The starting design is a nanobody modelled against a type 1 glutamine amidotransferase from Polycladospora coralii. All structures and binding changes here come from a computer model evaluating predicted interfaces, not from experiment.

Target: MSKPLRIHYVQHVPFEGLGAIEHWAHAYQHRLSSTPMYETVHHFPNIADIDWLIVMGGPMGVSDDAVYPWLKAEKDFIRKAIDADKKVLGICLGSQLIADVLGAKVYRGEEKEIGWFPIIQTQEAIQDPIFKGLPTEMNVFHWHGDVAEVPTNAVCLATSPGCPNQIFRYGEHVWGLQFHFEMTEKTIQALIKNCAQDLAEPGRFMMNAIEIQHQAKNNLLDNQKWLYHLLHQMAIRS

Starting nanobody: QVQLVESGGGLVQVGGSLRLSCVVSGSVSFINIMGWYRQAPGKRREMVADILSSGRTYYAGSVKGRFTISRDNAKKTSYLQMNNVKPEDTGVYYCRLISRFIYWGQGTQVTVSS

A model of the two together, with the target as the first chain:
Amino acid sequence: MSKPLRIHYVQHVPFEGLGAIEHWAHAYQHRLSSTPMYETVHHFPNIADIDWLIVMGGPMGVSDDAVYPWLKAEKDFIRKAIDADKKVLGICLGSQLIADVLGAKVYRGEEKEIGWFPIIQTQEAIQDPIFKGLPTEMNVFHWHGDVAEVPTNAVCLATSPGCPNQIFRYGEHVWGLQFHFEMTEKTIQALIKNCAQDLAEPGRFMMNAIEIQHQAKNNLLDNQKWLYHLLHQMAIRS
Amino acid sequence: QVQLVESGGGLVQVGGSLRLSCVVSGSVSFINIMGWYRQAPGKRREMVADILSSGRTYYAGSVKGRFTISRDNAKKTSYLQMNNVKPEDTGVYYCRLISRFIYWGQGTQVTVSS
């Protein structure tokens, strides 16, 4: 059994927490702490006191520092974690923040992706032991309009027809996922409730709320299995 | 510099066949998804077919059973075999490549005449 890790997560809105990641962390007796950016006071721990930083999603843009001044402090904290060679994982906005900190552009993609759509492993991912046992095509949950370029010296590990950068890795310990592996039925319902305006326009990679919830029944168990596999592999990687 | 060059477009009679090809030139890190899109006059660009690196294919409902996408990885080429063409297949056909970026070809005209 691997050593319990000190996992710190940054959460930008109340309805986009760890989701299934929390269940996994408890199952492996990892210790969780958080910085909820939606509260008045933001406390970041000393980098030396954490093993793994997880940056969650949110509705903010990476360049919204004028509206959300705390983004500057968050980016600094992410940079410190990367420089200290800590494990770092970003989900959706979190992946874009990591990419931005690493000097990559974040831009409005050609098409939104909202709903259940495939991502496809690159050849580099197929050859990576961490992906062994995962399907080369995974139907995952999306909710984004912005896209991050793969950072310089990072590896692209998955793409989709709607977004060329679905998974990237920088070095051995820094990961970005543009999609949402962490979702549960409850968190999907909360996202629909709080972000319904995002569903207004049709598109090739758009589902309505009814279809999203229907497809969740078909996809969540496999997604959680794949998530737990990746989290375990990331946790034991030295 | 990456470029996508379509060829094989032109005039074809209703019920006829046409084969489009798209050659990727230049250096790409990888080729994950190749596809074909089309745009009829006054309409939005729409997907026609995608082919994944695994060989798995996807088709728009309007072309399923009539069109076949394939790829030759060694030649960095995708093909769209268009059979039993209809007037509504008329438009500019664009090659699309998903790599580190999304790349588009310049387009090739297909005109279906009676």

Numbering is sequential along each chain, not an antibody scheme. The nanobody's CDR1 lies over target I120, T122 and the stretch from T159 to P161. In CDR2, D50 forms a salt bridge with target R204, while R56 and Y58 engage target E137. CDR3 reaches target P161 and P164. Each variant is compared with the parent sequence, meaning the best design up to that point.

## Variant 1: N32P, Y58F, I102V

Together, N32P in CDR1, Y58F in CDR2 and I102V in CDR3 are predicted to strengthen binding. Binder N32 hydrogen-bonds to target T159 and the I120 backbone, whereas proline simply rests against both residues. Without its hydroxyl, residue 58 gives up a hydrogen bond to target E137 and settles against P118, P161 and F205, a nonpolar surface that suits phenylalanine. V102 keeps target P164 but loses E110.

The pose also shifts, moving binder F30 toward target I126 and T136 and letting S29 hydrogen-bond to target Q123. No single mutation can take the credit, and all three carry forward.

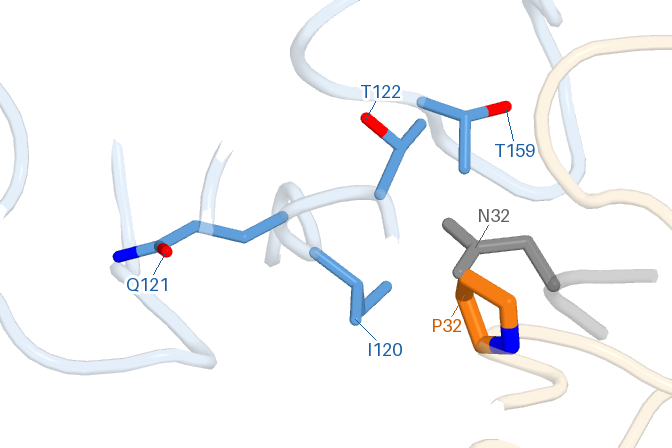
N32P beside target I120, Q121, T122 and T159, with the old side chain gray, the new one orange and target residues blue. Each close-up shows one of several predicted models, with close polar atoms joined by dashes; the text follows the consensus of the predictions, so the two can differ.

## Variant 2: L52G

L52G in CDR2 gives a large predicted loss. The leucine sits against target P118, I120 and P161, bridging a strand and a loop. With glycine, the model cannot place the nanobody reliably. Removing the side chain probably empties a hydrophobic space that helps anchor this pose, and the extra backbone flexibility may add to the cost. L52 stays.

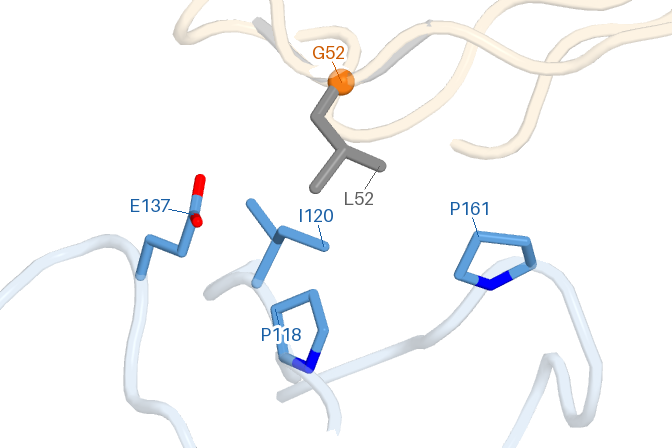
L52G near target P118, I120, E137 and P161, with the variant laid onto the parent's pose.

## Variant 3: L52I, F58Y

Pairing L52I with F58Y, both in CDR2, is computed to be unfavorable. In the parent, both residues touch target P118 and P161, with L52 also reaching I120 and F58 reaching F205. The variant's pose is too uncertain to read contacts from. Isoleucine branches closer to the backbone and tyrosine restores a polar hydroxyl, so either might disturb the fit. Neither is kept.

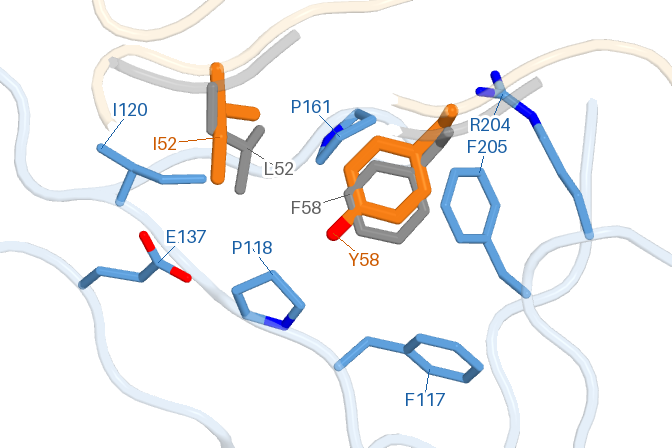
L52I and F58Y among target P118, I120, P161 and F205.

## Variant 4: S54N, F58H

The CDR2 mutations S54N and F58H are predicted to weaken binding sharply, and no dependable pose emerges. The parent's S54 hydrogen-bonds to target E137, a geometry that the longer asparagine may not reproduce. Histidine puts a smaller, more polar ring where F58 meets target P118, P161 and F205. Either could be responsible, and the parent sequence stands.

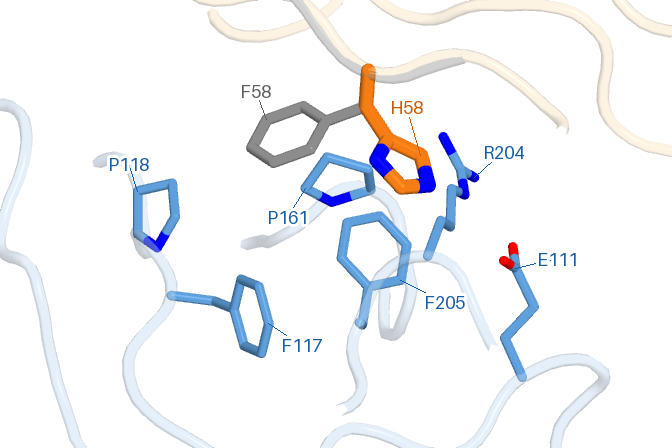
F58H near target P118, P161, R204 and F205, with the variant laid onto the parent's pose.

## Variant 5: I33V

I33V in CDR1 brings a predicted gain. Isoleucine touches target I120, T159, S160 and P161, while valine, one carbon smaller, touches only P161. The contacts alone don't explain the gain, though the larger residue may be slightly crowded here. V33 joins the parent sequence.

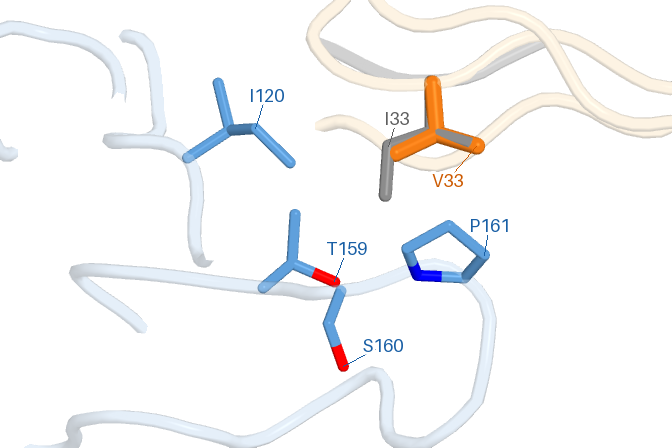
I33V beside target I120, T159, S160 and P161.

## Variant 6: I98F, R100S

In CDR3, I98F with R100S produces a predicted loss. Phenylalanine keeps the isoleucine's contacts with target T159 and P164 and spreads onto S160 and P161. At binder position 100, a salt bridge to target E124 becomes a hydrogen bond. The ring may be too bulky for this loop, or the charge may be missed, and this pair cannot tell us which. Both are dropped.

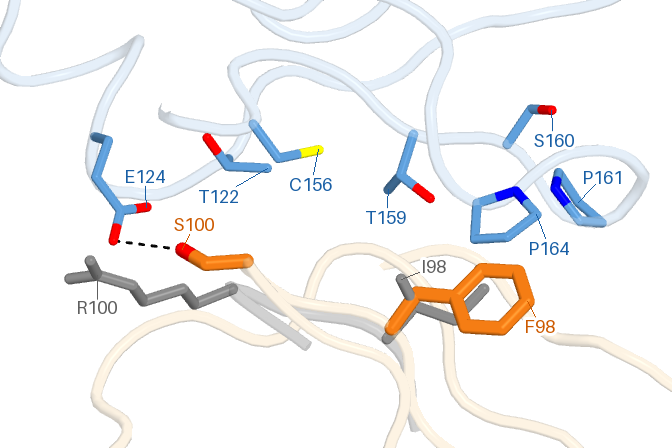
I98F and R100S with target E124, T159, S160, P161 and P164.

## Variant 7: S53N, I98V

Combining S53N in CDR2 with I98V in CDR3 is computed to be strongly unfavorable. Binder S53 only grazes target I120, and asparagine finds no consistent partner. The shorter V98 holds target P164 but no longer reaches T159. Framework Y37 gains a hydrogen bond to target R204, which evidently does not compensate. These modest contact changes don't account for so large a drop, and the parent is unchanged.

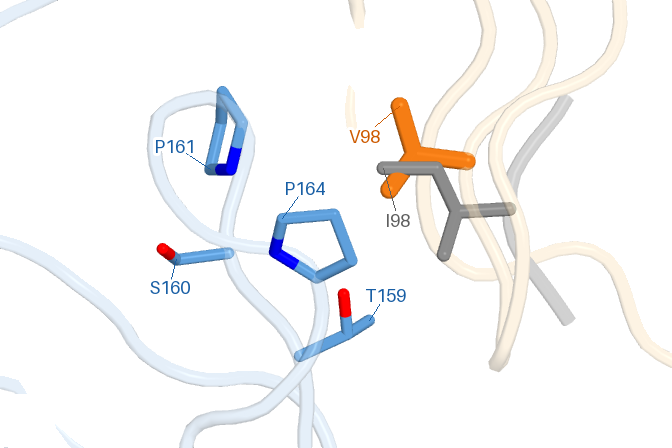
I98V beside target T159, S160, P161 and P164.

## Variant 8: F30I

F30I in CDR1 is predicted to weaken binding. Both side chains lie against Q123 and I126 on a target helix, so the partners are the same. A broad aromatic ring probably covers that surface better than a compact, branched side chain. F30 remains.

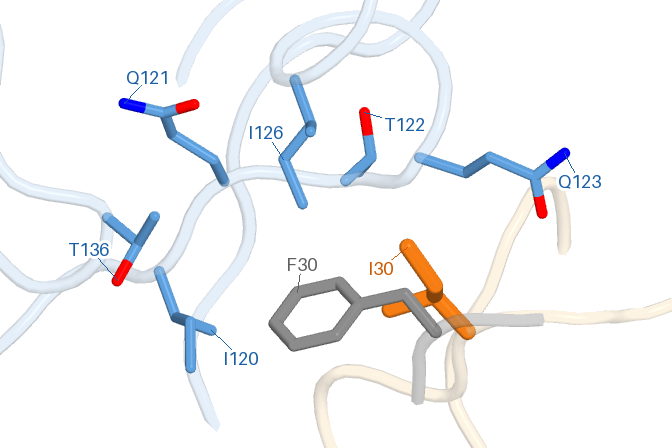
F30I near target T122, Q123, I126 and T136.

## Variant 9: R96Y

R96Y in CDR3 comes out as a predicted loss. The arginine hydrogen-bonds to the backbone of target P161, but also sits near the like-charged R204. Tyrosine removes that repulsion and hydrogen-bonds to R204, yet the P161 bond disappears and the nanobody adopts a different pose. The backbone bond may help set the orientation, making it worth the electrostatic cost. R96 is retained.

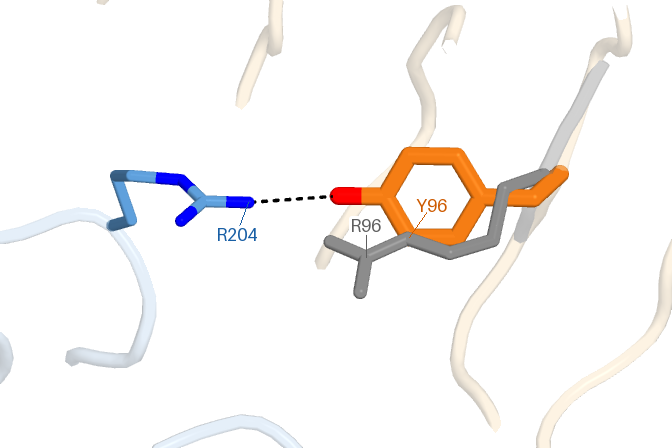
R96Y near target R204, with the old binder laid onto the new pose.

## Variant 10: V28I, R100S

V28I in CDR1 and R100S in CDR3 are together computed to be favorable. Binder residue 28 makes no persistent target contact as either valine or isoleucine. S100 again replaces the salt bridge to target E124 with a hydrogen bond. The contacts don't show where the gain arises, but that salt bridge appears dispensable, which points toward I98F as the problem in variant 6. Both mutations carry forward.

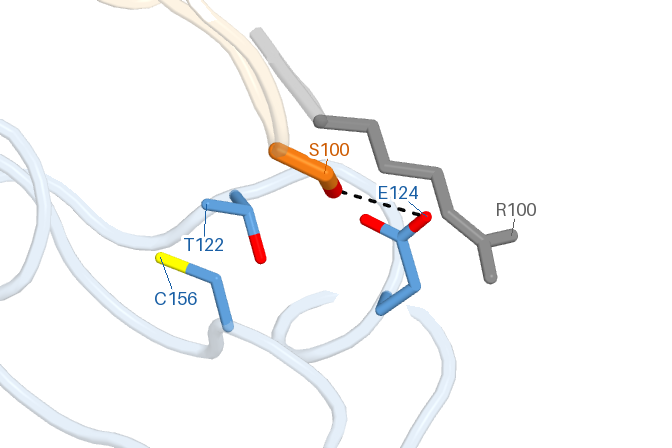
R100S beside target T122, E124 and C156.

## Variant 11: I98V

On its own, I98V in CDR3 is predicted to weaken binding. Valine again keeps target P164 and loses T159. The effects spread: binder F58 leaves target P161, S100 loses its bond to E124, and F30 trades T136 for Q123, while Y37 gains hydrogen bonds to target E111 and R204. Valine may be too short to seat CDR3 well, so it likely contributed to the loss in variant 7. The parent keeps I98.

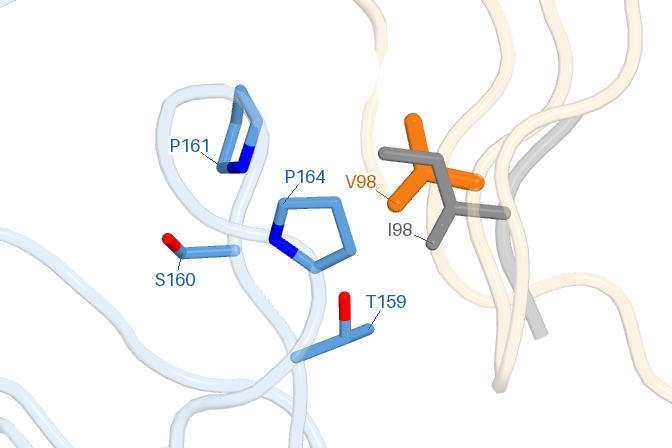
I98V against the target stretch containing T159, S160, P161 and P164.

## Variant 12: S53I, F101R

S53I in CDR2 plus F101R in CDR3 yields a predicted gain. Isoleucine, like serine, only brushes target I120, and neither residue at 101 holds a lasting contact. Elsewhere, binder F30 moves from target I120 and T136 to T122 and Q123, and the bond between S100 and target E124 is lost. The mutated residues' own contacts offer no explanation, so the effect may be indirect. Both enter the parent sequence.

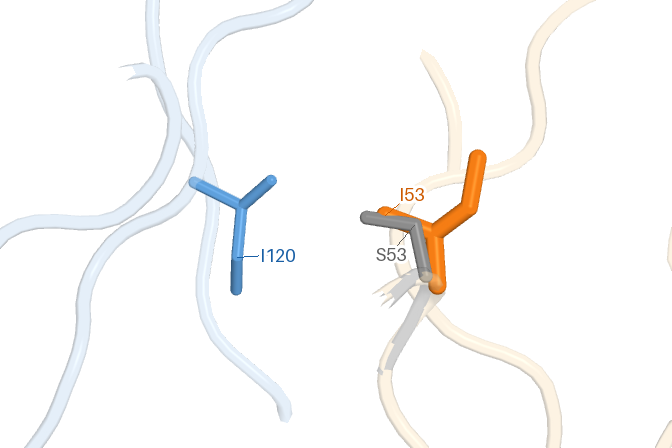
S53I next to target I120.

## Variant 13: L52N, F58V

L52N with F58V, both in CDR2, leaves predicted binding about the same, but in a different pose. The parent's L52 and F58 cover target P118 and P161 and their neighbors. In the variant, N52 hydrogen-bonds to the backbone of target R204 and M206, and V58 touches G203. This looks like an alternative way of docking, so it says little about tolerance for these residues in the parent's pose. Neither is adopted.

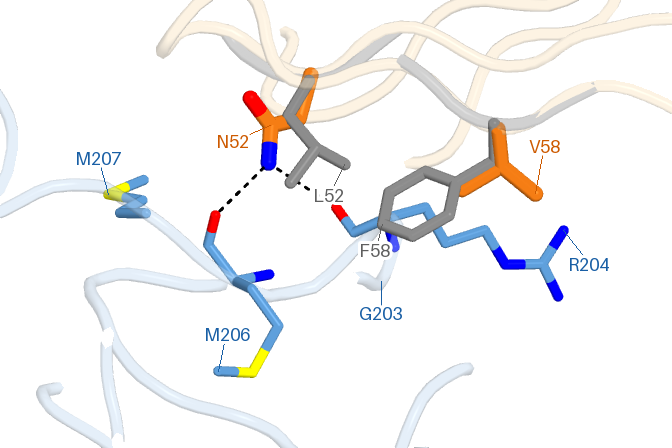
L52N and F58V near target G203, R204, M206 and M207, with the old binder laid onto the new pose.

## Variant 14: R56H

R56H in CDR2 is computed to be unfavorable. Arginine lies against target P118, whereas histidine only skims P118 and E137. The long arginine chain probably supplies packing that the shorter ring cannot, and its charge may also suit the nearby glutamate. R56 stays.

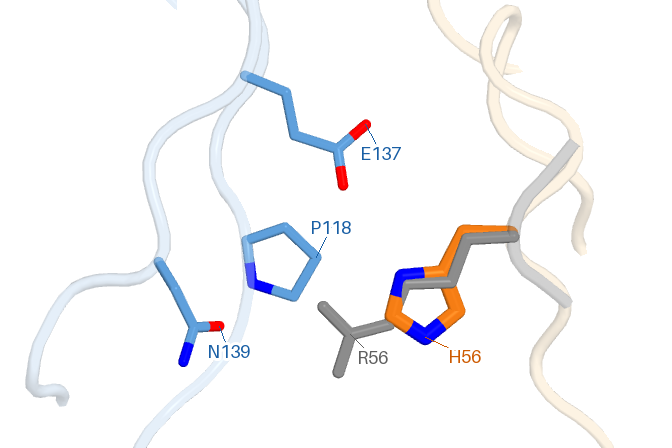
R56H near target P118, E137 and N139.

## Variant 15: F58L

A large predicted loss follows from F58L in CDR2. Phenylalanine spans target P118, P161, R204 and F205, while leucine retains only P161. Since leucine is also hydrophobic, this pose seems to depend on the ring's reach and flat face, which pack well against prolines and other aromatics. F58 is kept.

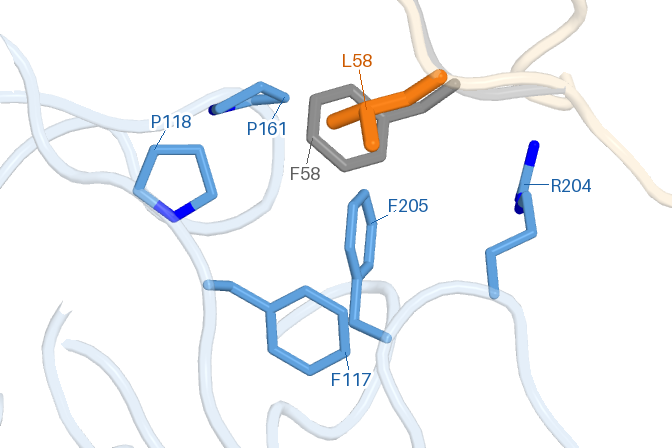
F58L among target P118, P161, R204 and F205.

## Variant 16: D50S, I98L

D50S in CDR2 and I98L in CDR3 are jointly predicted to strengthen binding. Serine stays against target P161 but gives up the salt bridge to R204. Framework M47 gains packing on target P161 and F205 and a backbone hydrogen bond to R204, and binder R96 is no longer close to that positive charge. Removing the aspartate may let R204 settle more comfortably.

L98 touches target P164 but not T159, just as valine does, so losing T159 is unlikely to be the whole explanation for variant 11. The two mutations can't be credited separately, and both carry forward.

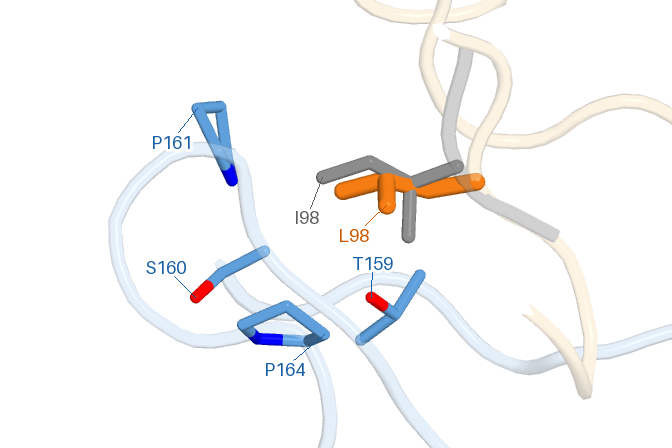
I98L beside target T159, S160, P161 and P164.

## The resulting design

Variant 16 is the best design overall, with a large predicted gain over the start and a confidently modelled interface. It carries V28I, N32P, I33V, D50S, S53I, Y58F, I98L, R100S, F101R and I102V.

Final nanobody: QVQLVESGGGLVQVGGSLRLSCVVSGSISFIPVMGWYRQAPGKRREMVASILISGRTFYAGSVKGRFTISRDNAKKTSYLQMNNVKPEDTGVYYCRLLSSRVYWGQGTQVTVSS

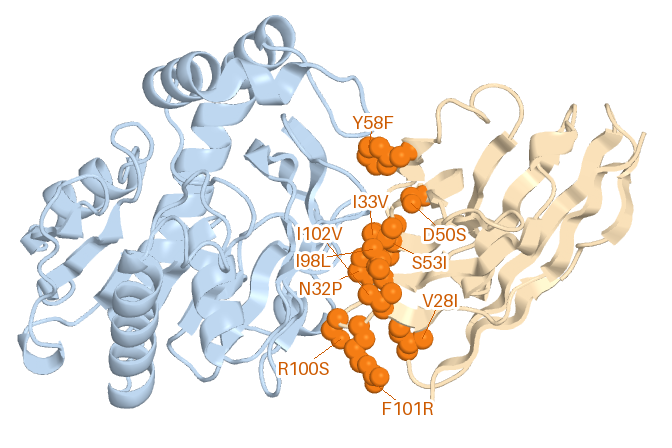
The final complex, with the target pale blue, the binder pale orange and side chains that differ from the start shown as orange spheres.

## What this target wants

The predictions favor nonpolar coverage of target P118, I120, P161 and F205. In this pose, that means leucine at binder position 52 and phenylalanine at 58, supported by M47 and a small valine at 33. At the edges, they favor an aromatic at 30 against the target helix, arginine at 56 over P118, and a mid-sized aliphatic residue at 98 against P164.

Among the binder's polar contacts, the best design retains the bond from R96 to the target P161 backbone and from S54 to target E137, although S54 is never changed alone. The salt bridges to target E124 and R204 appear expendable. P32, S50 and the other mutations adopted in groups are supported only in those combinations.

The predictions argue against stripping the side chain from 52, replacing the ring at 30 or 58 with an aliphatic group on its own, shortening 56, or putting tyrosine at 96. At 98, avoid valine and probably phenylalanine, since fit there seems to matter more than how many target residues a side chain touches.